# Nanobody design against a carrier domain

The target was the carrier domain of nonribosomal peptide synthetase 2 from *Cochliobolus heterostrophus*.

Target sequence: EQWSKQEEKLRDVMLEALGADHESMSKNTSFYELGMDSISVIGVTQSLKQSGFTKVTTSMILQCPTIRRLAKSLAANS

Starting nanobody, numbered sequentially along its chain: QVQLQESGGGLVQAGGSLRLSCAVSGSGFNIVFLDWYRQAPGKQRELVASLFIDGRTKYADSVKGRFTITRDNAKNTVYLQMNSLKPEDTAVYYCHALVIDSYDRSLVYHYWGQGTQVTVSS

Predicted structure:
């Protein structure tokens, strides 16, 4: 499976923020399946912003809860 | 805006059951999470059960197999069925919703109920 640099960075931040194993995430794996909930989504949003995704919002993560969809949403807002 | 009103709390003997209800009212929002939290005296508030918009559920380890979260969309009500209650379950239980505004999807809101007391006697 081919990963862009942006997708790889998103994956690495998400895995660390959710405490999930690298092997547990594909581009289509839902963050909800990895245990994201109403509390952790706040921390995920902050982790992404601190890693350089400054335009990310909680709403984007909630509505685009996979690497594929989140990366697409972020690219559309650039 | 969303309003949340809990009911169904009370005093129950260990091993007993209670069903908590949370009436959800208001319009103009898409609910993403409907949750039950609890806070015991001297402890931090903790997530007990969560119901995601797609029907998936999540439970704290301490309540798995004993508690069940469900929703009746026709009544706009979420329930927490609590079986095999233990004194450790004694807490104020809060209904919580995380929602996205239907008109401006960039807006996310958190709503909390006032809480309902559950006391489990030994």
């Amino acid at each position: 499976e081919q990963w862009s640099k942006q997708e790889e960075k998103l994956r690495d931040v998400m895995l660390e923020a959710l405490g999930a194993d690298h092997e547990s995430m594909s581009k289509n794996t839902s963050f909800y399946e990895l245990g994201m909930d109403s509390i952790s989504v706040i921390g995920v949003t902050q982790s992404l912003k601190q890693s350089g995704f400054t335009k990310v919002t909680t709403s984007m993560i909630l509505q685009c809860p996979t690497i594929r969809r989140l990366a697409k949403s972020l690219a559309a807002n650039s | 805006q969303v309003q949340l009103q809990e009911s169904g709390g009370g005093l129950v003997q260990a091993g007993g059951s209670l069903r908590l209800s949370c009436a959800v009212s208001g319009s103009g929002f898409n609910i993403v999470f409907l949750d039950w939290y609890r806070q015991a005296p001297g402890k931090q508030r903790e997530l007990v059960a969560s119901l995601f918009i797609d029907g998936r559920t999540k439970y704290a380890d301490s309540v798995k197999g004993r508690f069940t979260i469900t929703r009746d969309n026709a009544k706009n009500t979420v329930y927490l069925q609590m079986n095999s209650l233990k004194p450790e379950d004694t807490a104020v239980y809060y209904c919580h919703a995380l929602v996205i505004d239907s008109y401006d999807r960039s807006l996310v809101y958190h709503y909390w109920g006032q809480g309902t007391q559950v006391t489990v006697s030994s």

All structures and binding outcomes here were computed predictions, not experimental measurements.

## Mutant 1: L107T

L107T, in CDR3, was predicted to bind worse than the starting design, which remained the running best. The binder's Leu107 had no steady target contact, yet with threonine the model could not place the binder reliably. Contacts did not explain the loss.

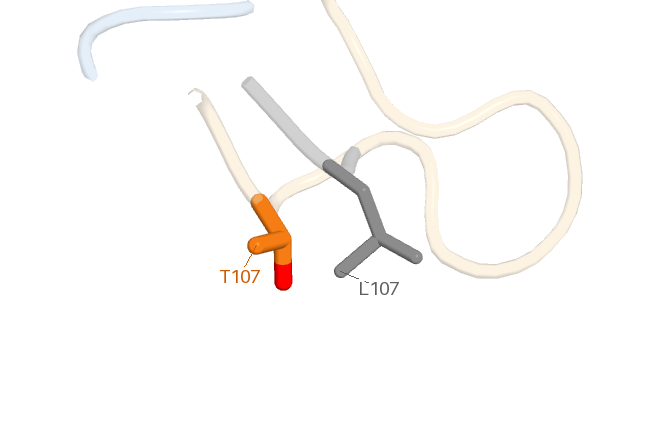
L107T, with no target residue near enough to draw; close-ups show old side chains gray, new ones orange and target residues blue. Dashes in these pictures mark polar contacts in a single prediction; the discussion ignores those that don't recur across predictions.

## Mutant 2: R56H

R56H, in CDR2, left predicted binding about the same and was not kept. Histidine rested against the target's Glu33 as arginine had, suggesting that this contact did not need a full positive charge.

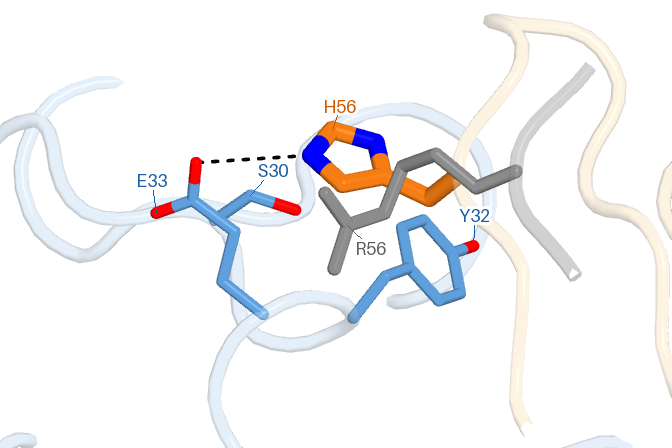
R56H with target Ser30, Tyr32 and Glu33.

## Mutant 3: F52A

With F52A in CDR2, the nanobody was predicted to bind far better and became the running best. Phenylalanine had lain against the target's helical Tyr32, which alanine only grazed. However, binder Ile53 and Asp54 now reached Tyr32, and framework Leu47 met target Ile39. Removing the bulky ring probably let the surrounding residues settle closer.

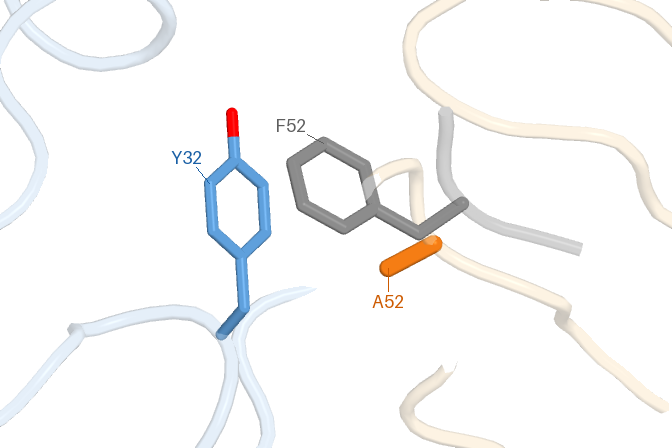
F52A with target Tyr32.

## Mutant 4: R56F and I100T

Combining R56F in CDR2 with I100T in CDR3 made little predicted difference, and neither was kept. The binder's Phe56 added target Tyr32 to its Glu33 contact, while Thr100 only brushed Leu62, where isoleucine had pressed against Leu62 and Gln63. Binder Lys58 drew against target Gly35, but Leu47 lost Ile39. Gains and losses may have cancelled.

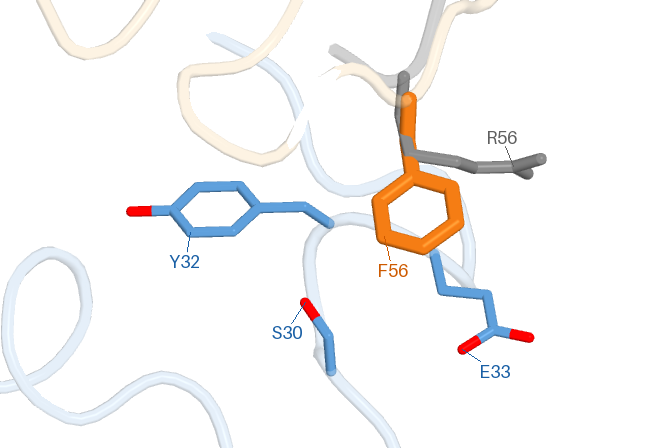
R56F with target Ser30, Tyr32 and Glu33.

## Mutant 5: I53W and L98Y

I53W in CDR2 and L98Y in CDR3 made the mutant far less likely to bind, by the model, and were discarded. The binder's Ile53 had touched target Tyr32, and Leu98 had touched Ser38. With the larger aromatics, no dependable pose emerged. Either ring could have crowded the interface.

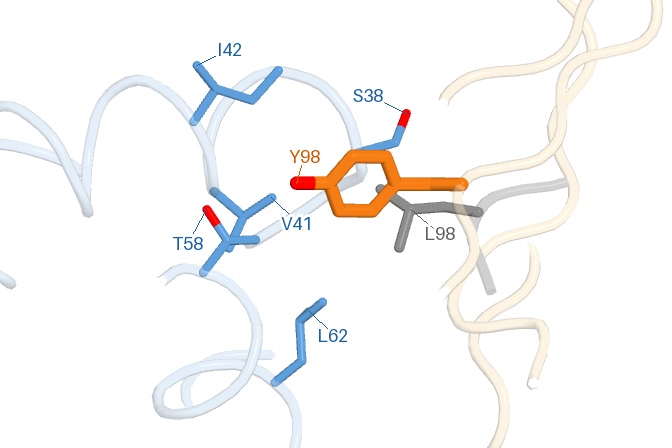
L98Y with target Ser38, Val41, Ile42, Thr58 and Leu62.

## Mutant 6: V32L and F33I

The CDR1 pair V32L and F33I was predicted to bind far worse and was dropped. Binder Val32 had contacted target Tyr32 and Leu62, while Phe33 covered Tyr32 and the loop residues Met36, Asp37 and Ser38. The mutant's placement was uncertain. Both replacements were hydrophobic, so shape probably mattered, though neither was tested alone.

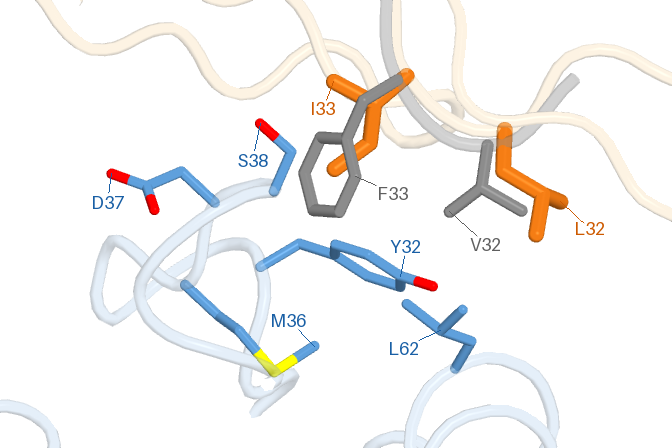
V32L and F33I laid onto the earlier pose, with target Tyr32, Met36, Asp37, Ser38 and Leu62.

## Mutant 7: K58Q

Predicted binding was far worse with K58Q in CDR2, so lysine stayed. It had formed a salt bridge with target Asp37 and a hydrogen bond to the Gly35 backbone. Neutral glutamine kept neither, and binder Leu47 also lost Asp37. This acidic loop appeared to favor a positive partner.

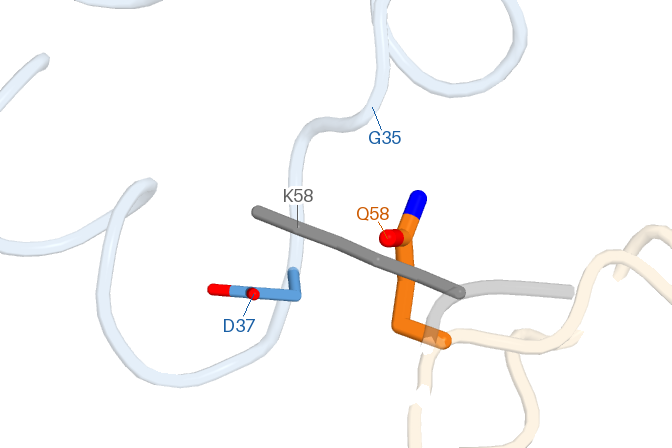
K58Q with target Gly35 and Asp37.

## Mutant 8: R56H and R105L

Together, R56H in CDR2 and R105L in CDR3 were predicted to bind far better, and both entered the running best. The binder's His56 touched target Tyr32 as well as Glu33. Leu105 preserved arginine's contact with Gln63 and its backbone hydrogen bonds to Ser59 and Gln63. Elsewhere, binder Asp54 gained a hydrogen bond to target Ser30, and Lys58 nestled against Gly35.

A closer CDR2 fit may have helped, but neither mutation could be credited alone. R56H had been neutral earlier, when the binder still carried Phe52.

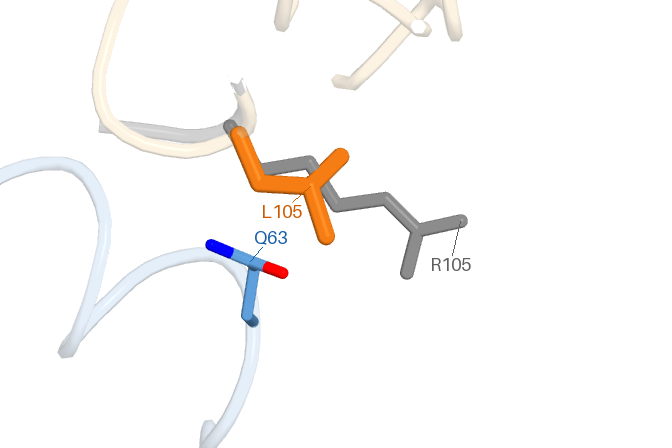
R105L with target Gln63.

## Mutant 9: F33W and S106T

By the model, F33W in CDR1 with S106T in CDR3 was far less likely to bind, and the pair was set aside. Tryptophan kept phenylalanine's target contacts, which by then included Leu62, and added Val41. Binder residue 106 skimmed target Ser59 in either form, while Lys58 lost its close fit against Gly35. The larger ring may have shifted the binder, but the mutations were not separated.

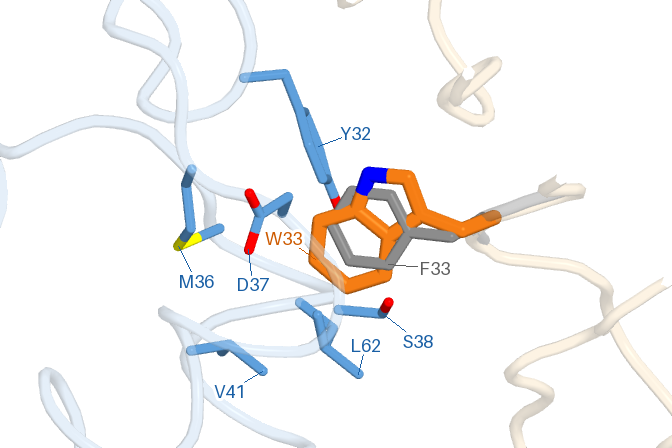
F33W with target Tyr32, Met36, Asp37, Ser38, Val41 and Leu62.

## Mutant 10: Y103R and L105R

Y103R and L105R, both in CDR3, were predicted to bind about as well as the running best, which stood. Binder residue 103 made no lasting target contact in either form. Arg105 no longer leaned on target Gln63 but kept the backbone hydrogen bonds, which need no particular side chain.

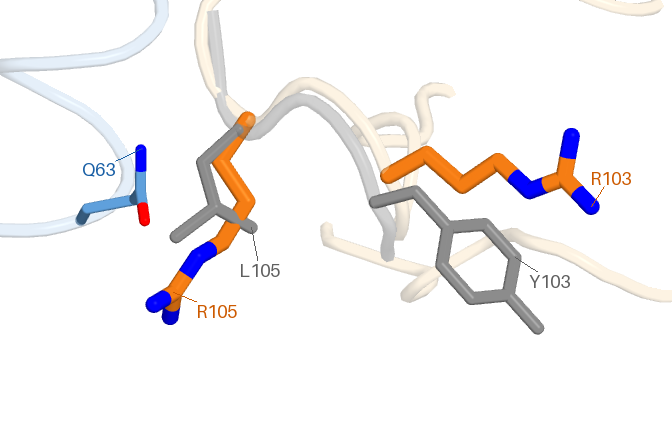
Y103R and L105R with target Gln63.

## Mutant 11: D54W

D54W, in CDR2, was predicted to bind far worse and was not retained. Tryptophan still touched target Tyr32 but lost aspartate's hydrogen bond to Ser30. Binder Ile53 also lost Tyr32, Phe33 lost Leu62, and Leu105 eased off Gln63. A bulky ring replacing a short hydrogen-bond acceptor seemed to disturb the wider interface.

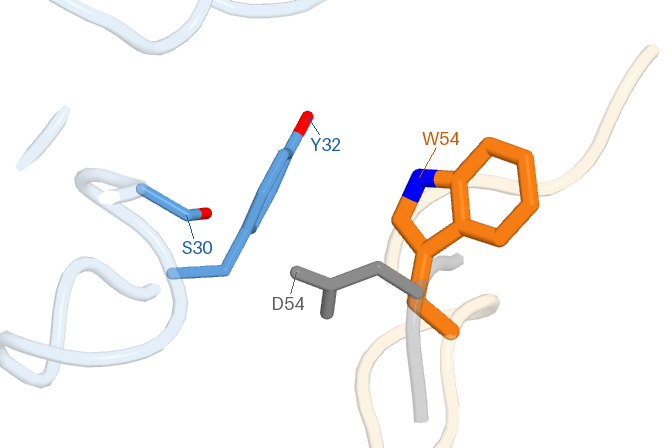
D54W with target Ser30 and Tyr32.

## Mutant 12: Y109L

Y109L in CDR3 hardly changed the predicted binding and was not adopted. Neither side chain engaged the target steadily. Binder Leu105 stopped resting against target Gln63, apparently at little cost.

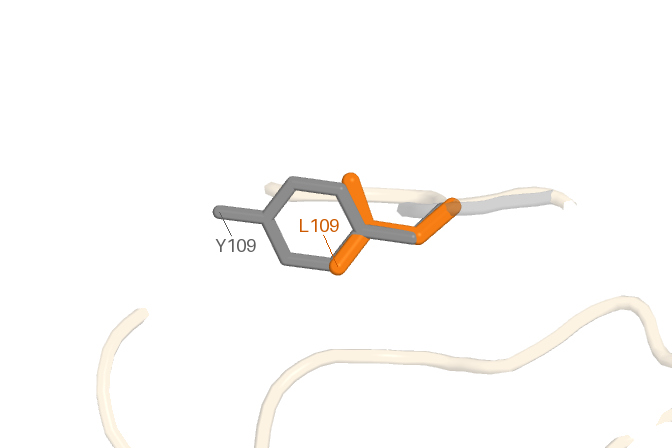
Y109L, with no target residue near enough to draw.

## Mutant 13: F29S and L105R

With F29S in CDR1 and L105R in CDR3, the model found binding about equally likely, so the running best stayed. Binder residue 29 had no stable target contact before or after. Arg105 kept the backbone bonds and exchanged leucine's packing against target Gln63 for a hydrogen bond. This second neutral return to arginine suggested that leucine was not essential to mutant 8's gain.

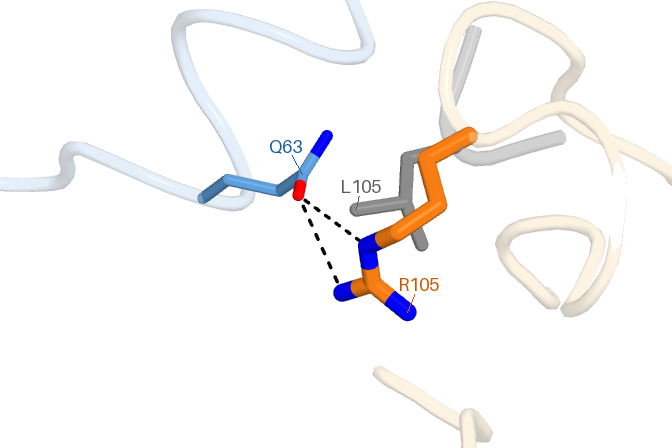
L105R with target Gln63.

## Mutant 14: S102L

S102L, in CDR3, was predicted to bind much as before and was not carried forward. Neither serine nor leucine held a target contact, so the added hydrophobic surface presumably went unused. Binder Leu105 again lost its packing against target Gln63.

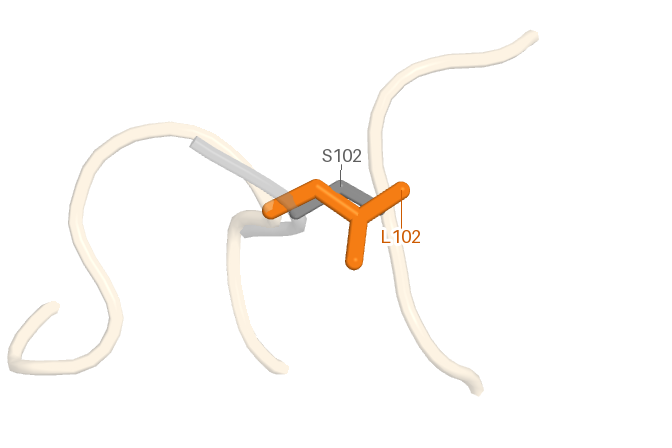
S102L, with no target residue near enough to draw.

## Mutant 15: I53V

Predicted binding stayed level with I53V in CDR2, and isoleucine was retained. Valine met target Tyr32 as isoleucine had, suggesting that the smaller branched side chain sufficed.

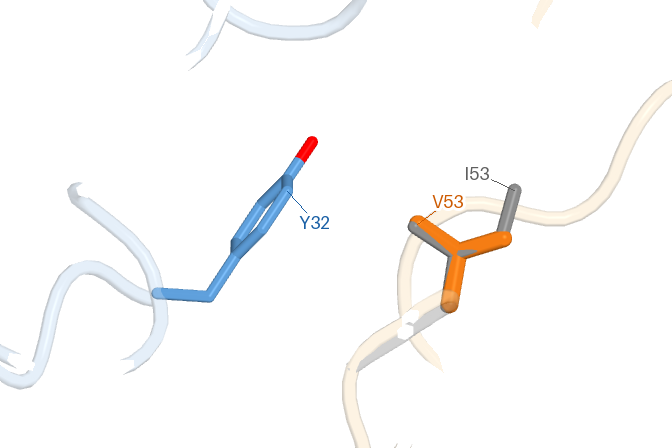
I53V with target Tyr32.

## Mutant 16: D54E and L98A

D54E in CDR2 plus L98A in CDR3 was predicted to bind far worse and was discarded. The binder's Glu54 stayed against target Tyr32 but lost the Ser30 hydrogen bond, and Ala98 scarcely reached Ser38, which leucine had contacted.

The pose shifted. Binder His56 bonded to the target's Tyr32 backbone, Ile100 met Thr58, and Leu105 met Thr57. Meanwhile, binder Val32 lost target Tyr32, Phe33 lost Met36, and Tyr37 lost its hydrogen bond to Ser38. Either the longer acid or the space left by leucine could have been responsible.

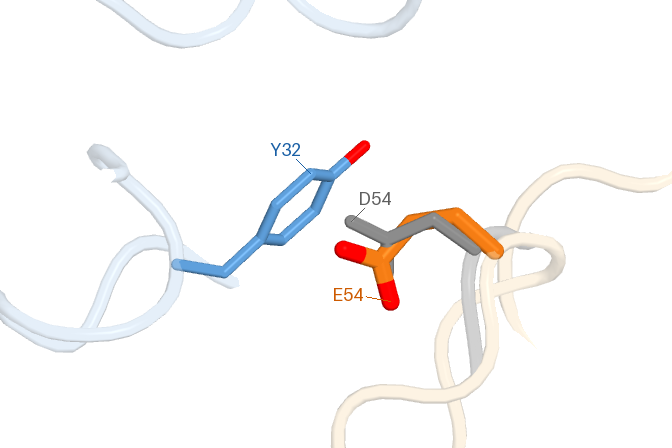
D54E with target Tyr32, the old binder laid onto the new pose.

## Mutant 17: I100S

I100S in CDR3 left the mutant far less likely to bind, by the model, and was not kept. Serine hydrogen-bonded to target Ser59 but gave up isoleucine's packing against the helical Leu62 and Gln63. Binder Leu105 lost both its packing and its backbone bond to Gln63, and Tyr37 lost target Ile39. Some side-chain bulk probably mattered here; threonine had been tolerated in mutant 4, though alongside R56F.

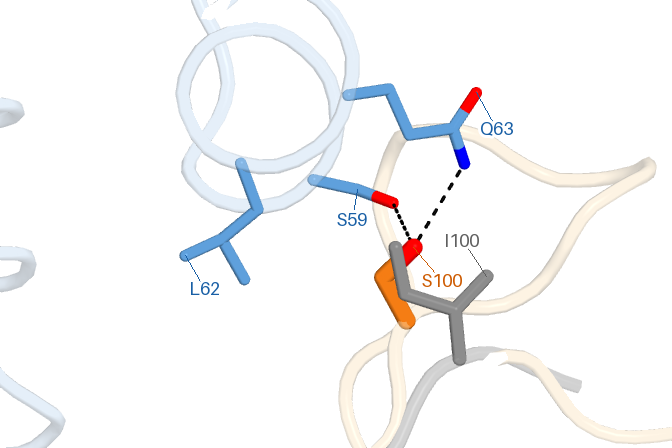
I100S with target Ser59, Leu62 and Gln63.

## What the predictions favored

The overall best was mutant 8, carrying F52A, R56H and R105L. It had a confidently modelled interface and was predicted to bind far better than the starting design.

Final sequence: QVQLQESGGGLVQAGGSLRLSCAVSGSGFNIVFLDWYRQAPGKQRELVASLAIDGHTKYADSVKGRFTITRDNAKNTVYLQMNSLKPEDTAVYYCHALVIDSYDLSLVYHYWGQGTQVTVSS

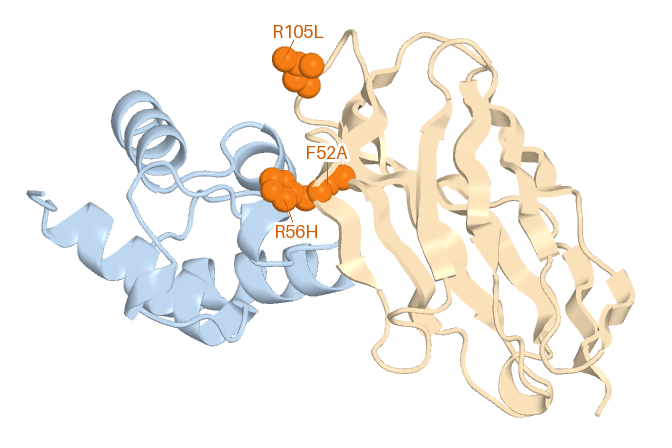
The final complex, with the target pale blue, the binder pale orange and the side chains changed from the start as orange spheres.

Around the target's Tyr32, the predictions favored a small residue at binder position 52, isoleucine or valine at 53, and aspartate at 54 to bond with Ser30. His56 lay against Tyr32 and Glu33, though its separate contribution was unresolved.

At the target's Gly35 to Ser38 loop, they favored the positive charge of binder Lys58. Binder Asp35 and Tyr37 hydrogen-bonded to Ser38, and Leu47 contacted Asp37 and Ile39, but these were never varied. Binder Val32, Phe33 and Leu98 supplied hydrophobic packing, and every paired mutant that altered them was predicted to bind far worse.

Along the target's Ser59, Leu62 and Gln63, the predictions favored binder Ile100, alongside the untested Val108 and backbone hydrogen bonds from position 105, where leucine or arginine served. Binder positions 29, 102, 103 and 109 tolerated the changes tried. The predictions argued against restoring bulk at 52, tryptophan at 54, removing the charge at 58, serine at 100 and threonine at 107.